# An antibody against a helix and two loops of ZapA

Let us begin with the surface the antibody covers. A helix runs through it, presenting charged and polar side chains beside a hydrophobic patch. On one side lies a short turn carrying a leucine and an aspartate, and on the other a serine-rich loop. This surface belongs to the cell division protein ZapA from a Deltaproteobacteria bacterium.

Here is the target: MATKKSVSVRILDQTFHMTTDASPERVDKIAEFLSKNLQQAIMKSKSGSPYQAAILAALNITEKYFDAIEKQGELKSRVTEKSKKILGLLESAGSPAKHP

And here is our starting antibody Fv: VH: EVQLQQSGPELVKPGASVKVSCKASGYTFTSFPMYWVKQSHGKSLEWIGYIFPLDGETSYNQKFKGKATLTVDKSSSTAFMHLNSLTSEDSAVYYCARLNFKYGNAFAYWGQGTSVTVSS VL: DIVLTQSPASLAVSLGQRATISCKASQSVSSDGNNLLNWYQQKPGQPPKLLIYAGSKPSSAIPARFSGSGSGTDFTLNIHPVQEEDAATYYCQQRLSVPVTFGGGTKLEIK

Computed backbone of the complex, before any changes:
């Protein structure tokens, strides 16, 4: 059902053609986020190089990706710990119970 | 093509406020910060600040903090600069300008300018 | 703040000759061999137009007679051969440090 379509996406002043099954709204959101990261990187750059700015933006986005994975893992761990506490309370109440 | 169309000239009295607009076209408005620059008669250009339309992030030259407020309307692709408590020192031409990434973020695109005249 | 001092404040140059405009920064606007110094042309009643970025690189569609040079604190814009349409005020601008600052301008007249 989600057929991949050829779309044009504008990142800064350049147009790219890509195939995606993402919604137009999601494609636009990705393009806007990337464009802002590229602008921020070159605004802070001492070299003014578009290529070096692109590398820096990619590094920043990659760091955000790993941060998001780590936070997801932390959330899963906290849910697991709460689940173990609840099961322990139920077992203490005299019901021989399943183990986690 | 990139175009920045500014609002027309303003003649105002001291103590009043003015709101200058800059309508952008020919590019994705949310992808670039909008800069504002002041040019007083017989003087050079001064950077006022910028605003990122995507999330409203602003940065101001210390000299203009409290004088200028930058906002955007994403639905109309329009940036605004509000100047308060006007004095004769605020009489100037005000430009909106956009960076060009390919040119190391030099100011490659400019509005036509908005003349603000504060007269007693 | 980085102060940019342009000289001369004005000059008159004969058609076909060389115009030389200086921009001196109060501190270096170069980093690792990269010059964060731009040049603009402004004609009366018009916004500035980008001519040169990164000290010496021409923007799109700028005639070859415009050239920029320099590094560190000393930069030069040269116009050779000067033509009638070059009558304008020229500004340097740095973006190494916030706030972004501009030079005081140099008015070029022909004749």
């Amino acid at each position: 059902m989600a057929t991949k379509k050829s779309v044009s996406v504008r990142i800064l002043d350049q147009t790219f053609h890509m195939t995606t099954d993402a919604s137009p709204e999601r494609v636009d959101k990705i393009a806007e986020f990337l464009s802002k990261n590229l602008q921020q990187a070159i605004m802070k750059s001492k070299s003014g190089s578009p290529y070096q700015a692109a590398i820096l933006a990619a590094l920043n986005i990659t760091e955000k990706y790993f941060d998001a994975i780590e936070k997801q893992g932390e959330l899963k761990s906290r849910v697991t710990e709460k689940s173990k506490k609840i099961l322990g309370l139920l077992e203490s109440a005299g019901s021989p119970a399943k183990h986690p | 093509e990139v175009q920045l169309q500014q609002s027309g000239p303003e003649l105002v009295k001291p103590g009043a406020s003015v709101k200058v607009s800059c309508k952008a076209s020919g590019y994705t408005f949310t992808s670039f910060p909008m800069y504002w620059v002041k040019q007083s008669h017989g003087k050079s250009l001064e950077w006022i600040g910028y605003i990122f339309p995507l999330d409203g992030e602003t940065s101001y030259n210390q000299k203009f903090k409290g004088k200028a407020t930058l906002t955007v309307d994403k639905s109309s692709s329009t940036a605004f600069m509000h100047l308060n408590s006007l004095t004769s020192e605020d009489s100037a031409v005000y430009y909106c300008a956009r960076l060009n990434f390919k040119y190391g973020n030099a100011f490659a695109y400019w509005g036509q300018g908005t003349s603000v005249t504060v007269s007693s | 703040d980085i102060v940019l001092t342009q000289s001369p404040a004005s000059l008159a140059v004969s058609l076909g000759q060389r115009a030389t405009i200086s921009c001196k920064a109060s501190q270096s606007v170069s980093s690792d061999g990269n010059n964060l110094l731009n040049w603009y042309q402004q004609k009366p009643g018009q916004p500035p137009k980008l001519l040169i970025y990164a000290g010496s690189k021409p923007s799109s569609a700028i005639p070859a007679r415009f050239s920029g040079s320099g590094s560190g604190t000393d930069f030069t814009l040269n116009i050779h051969p000067v033509q009638e349409e070059d009558a304008a005020t020229y500004y340097c601008q740095q973006r190494l440090s916030v706030p972004v600052t501009f030079g005081g301008g140099t008015k070029l007249e022909i004749k």

All structures and binding effects here are computed, and none has been tested experimentally. I label antibody residues heavy or light, numbered sequentially along each chain; unlabeled residues belong to ZapA. Each design is built on the current lead and compared with it.

## Heavy CDR3 and the serine-rich loop

We start with heavy G104Y, which gives a predicted gain. Glycine only grazes I42 and G48, whereas tyrosine lies against G48, S49 and P50, and light L36 picks up S47. The ring probably covers loop surface that glycine leaves bare. This becomes the current lead.

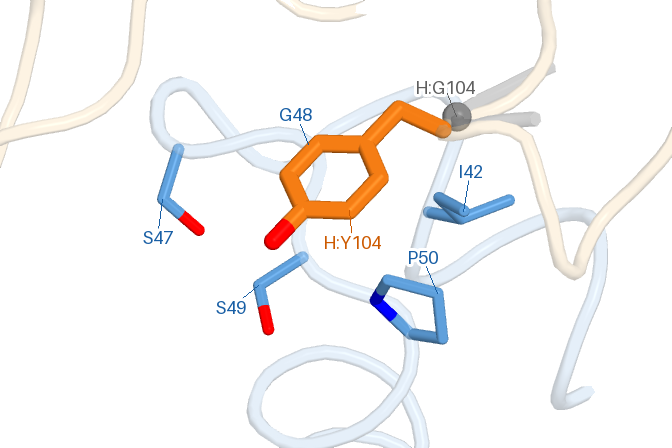
Heavy G104Y beside I42 and S47 to P50, with the old side chain gray, the new one orange and the target blue. Here and below, any dashes link polar atoms that lie close in one sampled model; the text goes by what most predictions agree on, which may be fewer bonds.

Heavy D55S/F101L with light D32A is predicted to destabilize the complex severely. In the lead, heavy D55 forms a salt bridge with K36, heavy F101 nestles among L12, L38, I42, P50 and A53, and light D32 hardly reaches S47. The variant cannot be placed reliably, so we can only suspect the missing charge and ring.

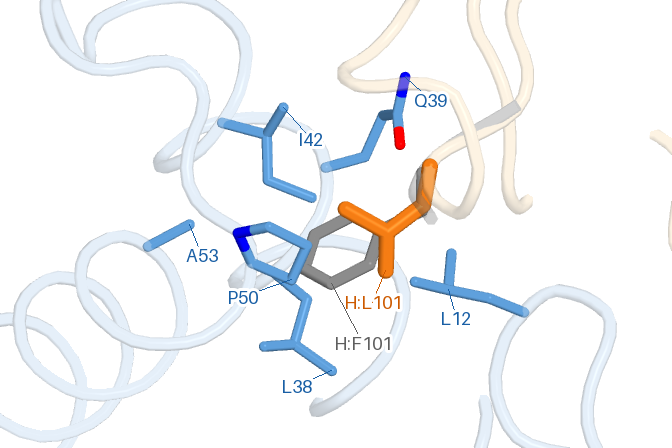
Heavy F101L among L12, L38, I42, P50 and A53.

Next, heavy Y35F/N100Y with light L96E brings a large predicted loss. The new rings make fuller contact with M43 and D13, and the glutamate adds a salt bridge and a backbone hydrogen bond to K46. Heavy F101 slips off L38, but these mostly favorable-looking contacts do not explain the result.

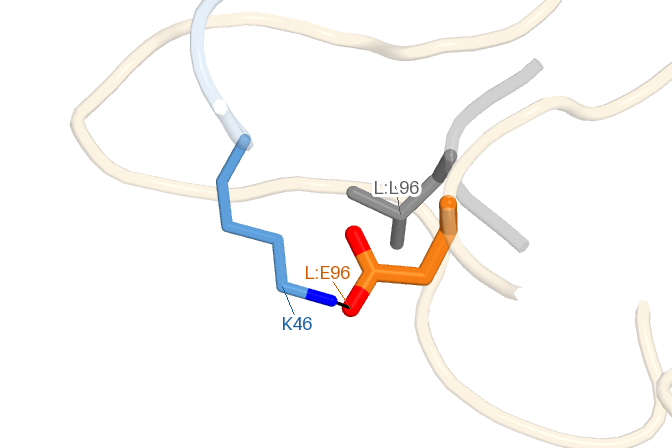
Light L96E next to K46.

For heavy S31D with light N34S/L36G, the predicted loss is also large. The aspartate engages L12 and Q39, but the shortened light side chains retreat from S47 and G48. Hydrogen bonds from heavy N105 to Q39 and from light R95 to the I42 backbone disappear too, suggesting a wider loosening.

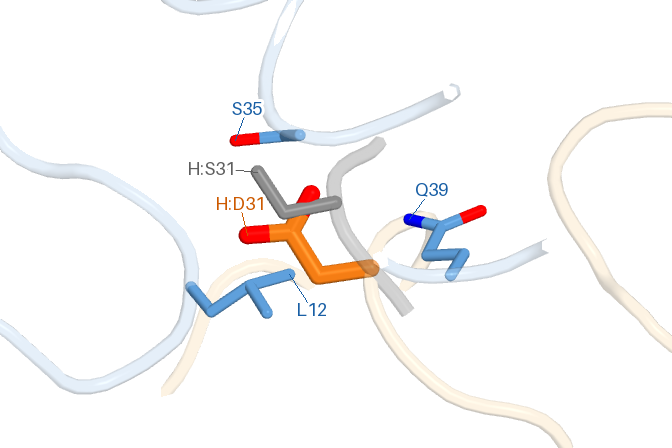
Heavy S31D with L12, S35 and Q39.

Heavy Y104D with light S31K/L36R is predicted to destabilize the complex strongly. The lysine reaches S47, and the arginine bonds to the backbone of S45 and K46. However, aspartate gives up the tyrosine's coverage of the loop, and heavy F101 loses L38, P50 and A53. The new polar contacts apparently cannot replace that packing.

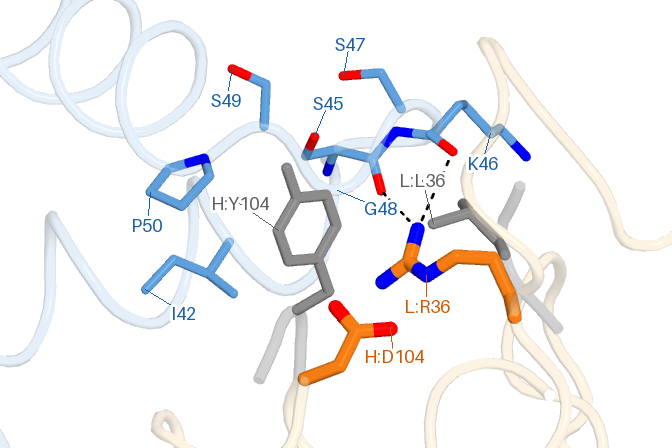
Light L36R and heavy Y104D along S45 to P50.

## Heavy CDR1, the turn and the helix

Now take heavy F32Y/K102E with light L96Y, a predicted gain. Heavy Y32 keeps a ring against L12 and D13, adding a hydrogen bond to D13 and contact with Q39. Heavy E102 bonds to Q14, where lysine merely brushed P50. Light Y96 still rests on K46 and adds a backbone hydrogen bond. We cannot divide the credit, and all three enter the current lead.

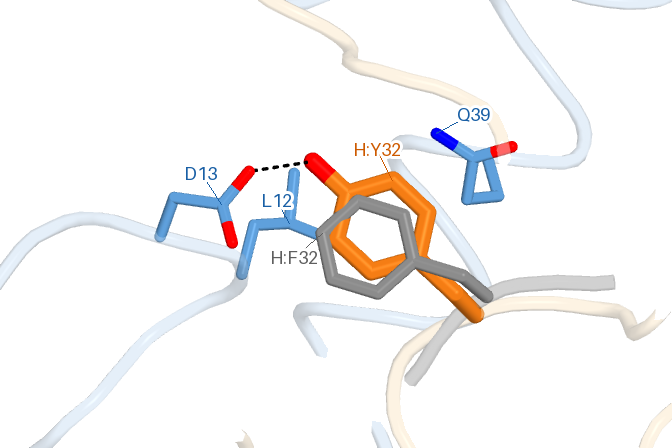
Heavy F32Y with L12, D13 and Q39.

Heavy S31E/D55Q/R98K produces a large predicted loss. It replaces a serine touching L12 and alters the salt-bridge partners of both K36 and D13. Glutamine has no charge, and lysine lacks arginine's forked bonding geometry, but without a dependable pose these explanations remain tentative.

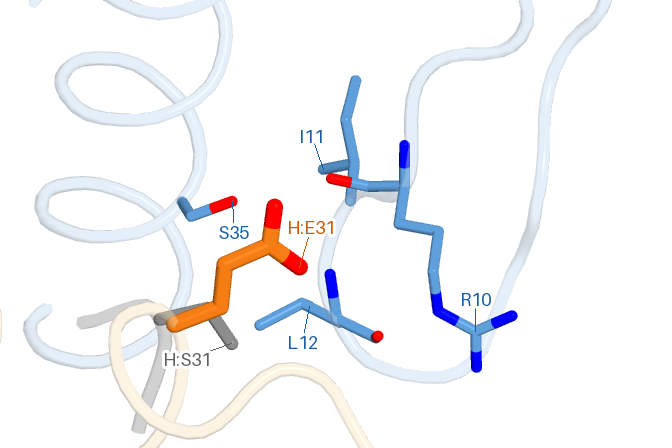
Heavy S31E near R10, I11, L12 and S35.

Heavy S31T/F101V/Y104F is predicted to destabilize the complex. Threonine contacts S35 instead of L12, valine retains only I42 of the hydrophobic patch, and heavy F104 retains only G48. Reduced packing by heavy CDR3 is a plausible cause.

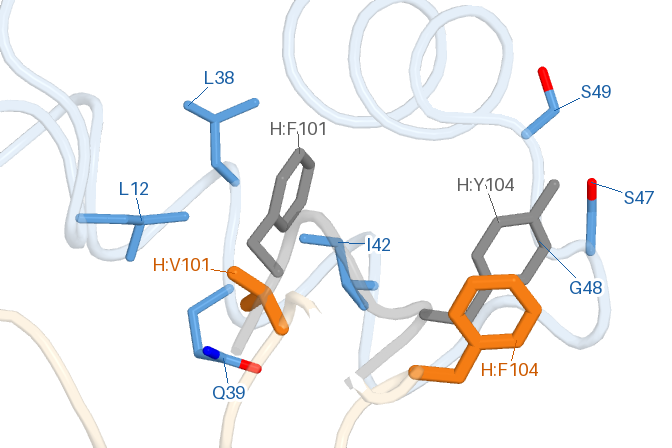
Heavy F101V/Y104F with L12, L38, I42 and G48.

With heavy P33S/D55W and light L36Y, we get a large predicted loss. The original residues meet Q39, K36 and the stretch from K46 to G48, respectively. No trustworthy pose emerges, so it is unclear whether added bulk, the missing charge or the missing proline matters most.

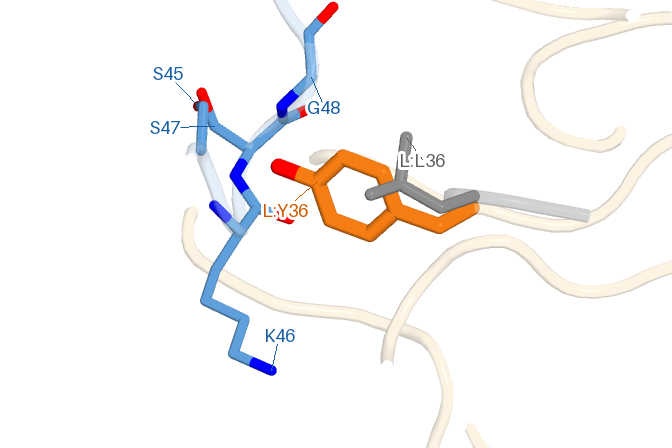
Light L36Y laid onto the earlier design's pose, beside S45 to G48.

## The two flanks of the site

Light N34Y alone leaves predicted binding about the same. Asparagine touches S47, and tyrosine extends that to S49 and Q52. Meanwhile, heavy E102 loses its bond to Q14 and light R95 its bond to the S45 backbone. These changes may cancel, and the lead stays.

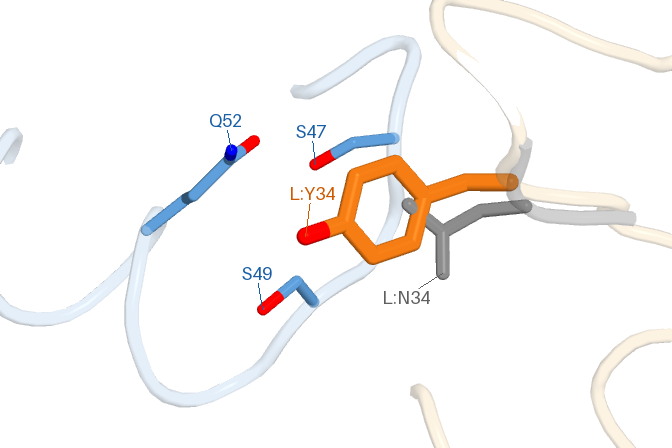
Light N34Y with S47, S49 and Q52.

On the other flank, heavy Y32L gives a predicted loss. Leucine keeps Q39 but surrenders L12 and D13, including the hydrogen bond, and several contacts elsewhere go too. This single mutation suggests that hydrophobicity alone is insufficient here: the turn seems to favor tyrosine's reach and polar tip.

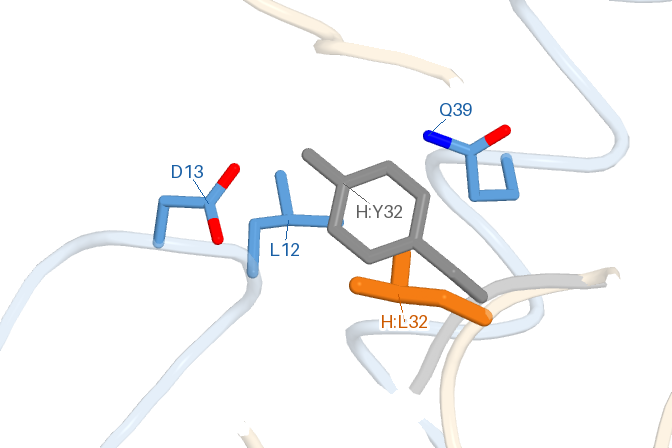
Heavy Y32L with L12, D13 and Q39.

Light L36N makes no appreciable predicted difference. It exchanges leucine's packing along K46 to G48 for a hydrogen bond to the K46 backbone, while other contacts come and go. This edge seems to accept either chemistry, and the lead keeps leucine.

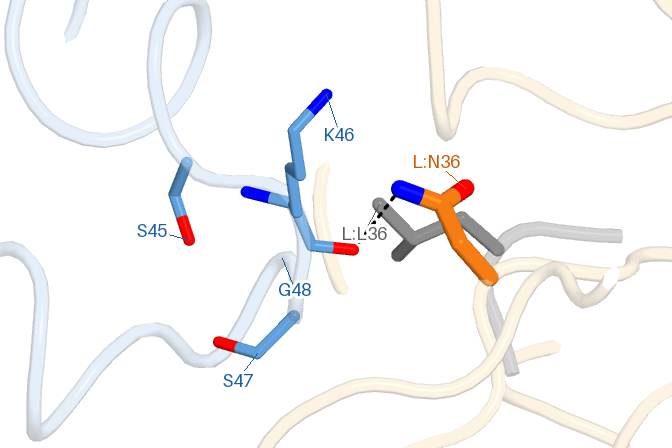
Light L36N beside S45 to G48.

## The center, around Q39 and I42

Heavy Y32V/F52T/N105Q is predicted to destabilize the complex greatly. Valine leaves the turn, threonine gives up the ring's packing on K36, Q39 and M43, and glutamine keeps I42 but loses the Q39 hydrogen bond. All three thin the contacts around Q39, so any could contribute.

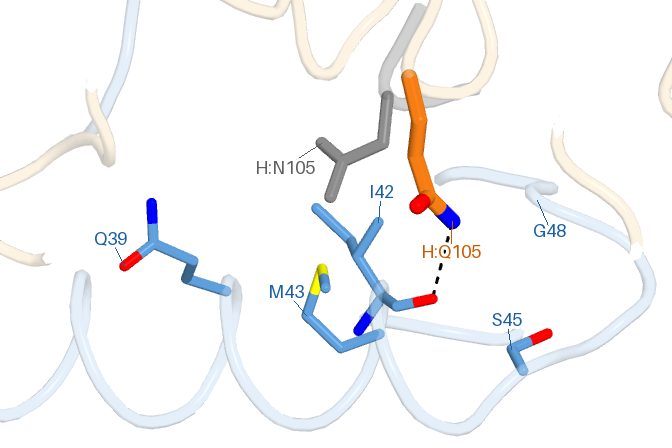
Heavy N105Q with Q39, I42 and M43.

From heavy L99I/F101A/Y104F comes a large predicted loss. Isoleucine gains M43, but alanine holds only I42 and heavy F104 only G48, while hydrogen bonds to Q14, E32 and Q39 vanish. A methyl group probably leaves much of the hydrophobic patch uncovered.

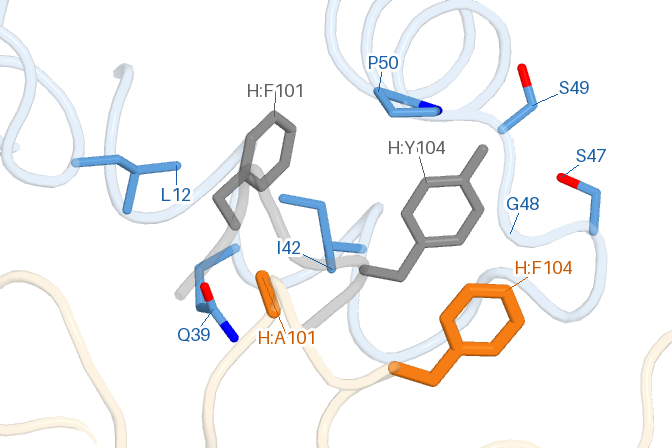
Heavy F101A/Y104F with L12, I42, G48 and P50.

## The helix face from A31 to Q39

Heavy S31H/L99T is predicted to stabilize the complex. Serine rested on L12 alone; histidine also meets A31, E32 and S35, and hydrogen-bonds to both S35 and the L12 backbone. Threonine, like leucine before it, scarcely reaches Q39. The histidine's bridge from turn to helix is an attractive explanation, though neither mutation is tested alone. Both join the current lead.

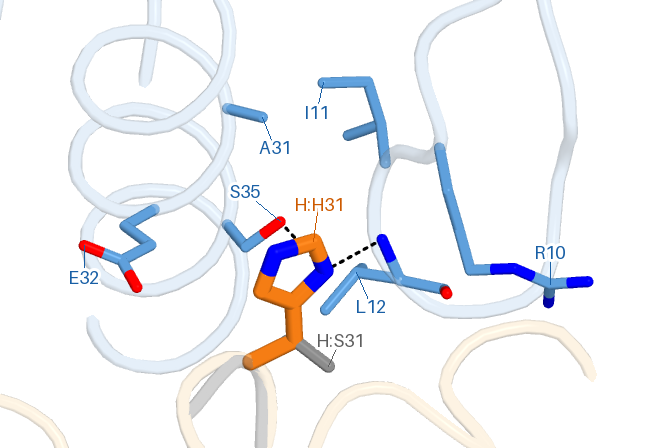
Heavy S31H with L12, A31, E32 and S35.

Heavy T99V is predicted to be roughly neutral. Both side chains only skim Q39, although heavy P33 and heavy Y35 now contact M43. The hydroxyl appears to matter little, and threonine stays.

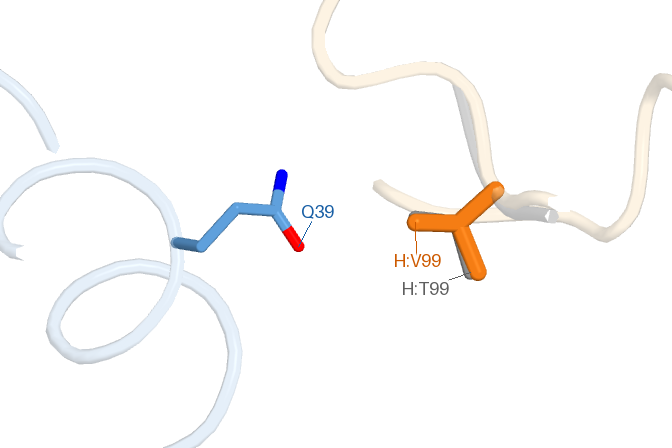
Heavy T99V near Q39.

With heavy L54E, predicted binding is essentially unchanged. Leucine lies across E32 and K36. Glutamate forms a salt bridge with K36 but sits close to the negative E32, so attraction and repulsion may offset each other. The lead retains leucine.

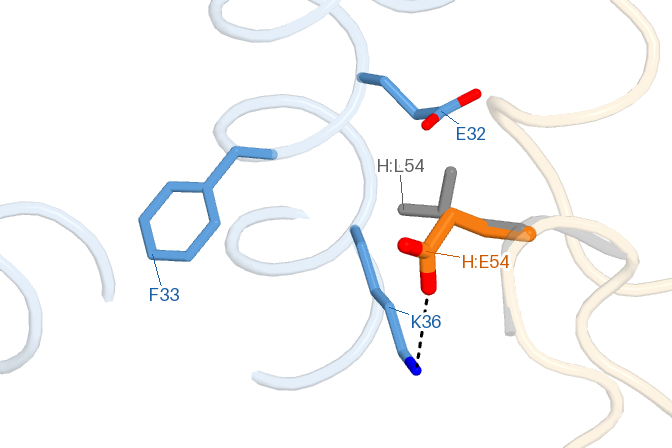
Heavy L54E with E32, F33 and K36.

Heavy T30S/Y32D/Y104F yields a predicted loss. Serine preserves the hydrogen bond to E32, and phenylalanine this time keeps G48, S49 and P50. Aspartate bonds to Q39 but leaves L12 and D13, and heavy H31 also lets go of L12. A poorer hold on the turn is the likely cost.

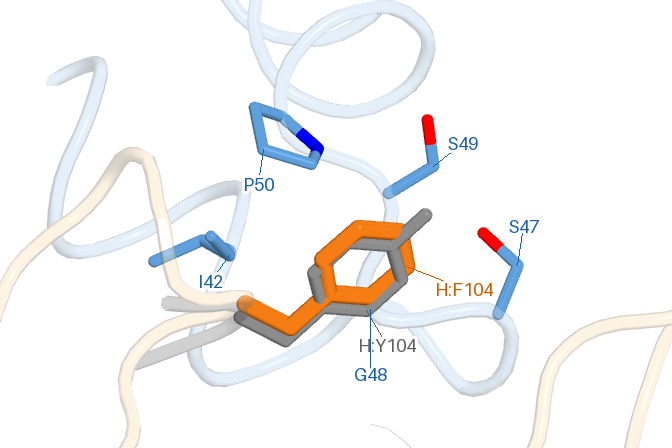
Heavy Y104F beside I42 and S47 to P50.

## The whole interface

Our best design carries heavy S31H/F32Y/L99T/K102E/G104Y and light L96Y. It shows a large predicted gain over the start, with a confidently modeled interface.

Its sequence is: VH: EVQLQQSGPELVKPGASVKVSCKASGYTFTHYPMYWVKQSHGKSLEWIGYIFPLDGETSYNQKFKGKATLTVDKSSSTAFMHLNSLTSEDSAVYYCARTNFEYYNAFAYWGQGTSVTVSS VL: DIVLTQSPASLAVSLGQRATISCKASQSVSSDGNNLLNWYQQKPGQPPKLLIYAGSKPSSAIPARFSGSGSGTDFTLNIHPVQEEDAATYYCQQRYSVPVTFGGGTKLEIK

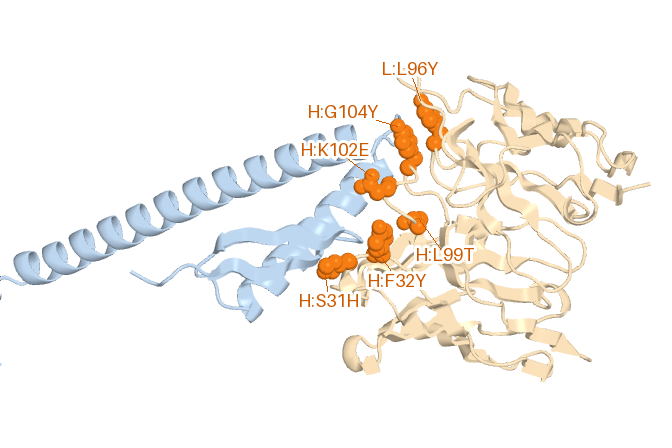
The final complex, with ZapA pale blue, the antibody pale orange and the mutated side chains as orange spheres.

So what does ZapA want from a binder? The predictions favor aromatic rings across the site: phenylalanine at heavy 101 in the hydrophobic patch, tyrosine at heavy 104 over G48 to P50, and tyrosine at heavy 32 against L12 and D13. The favored design also links turn and helix through heavy H31, lays heavy F52 along the helix and meets K46 with light Y96.

Around those rings, it keeps matched polar partners: acidic heavy D55 and heavy E57 for K36, heavy R98 for D13, and heavy N105 for Q39. Heavy 54 and 99 and light 34 and 36 each tolerate the single substitution tried.

The predictions argue against removing the ring at heavy 32. They also disfavor shrinking heavy 101 or neutralizing heavy 55, although that evidence comes only from combined mutations. And they discourage giving up broad packing for extra polar contacts at the rim.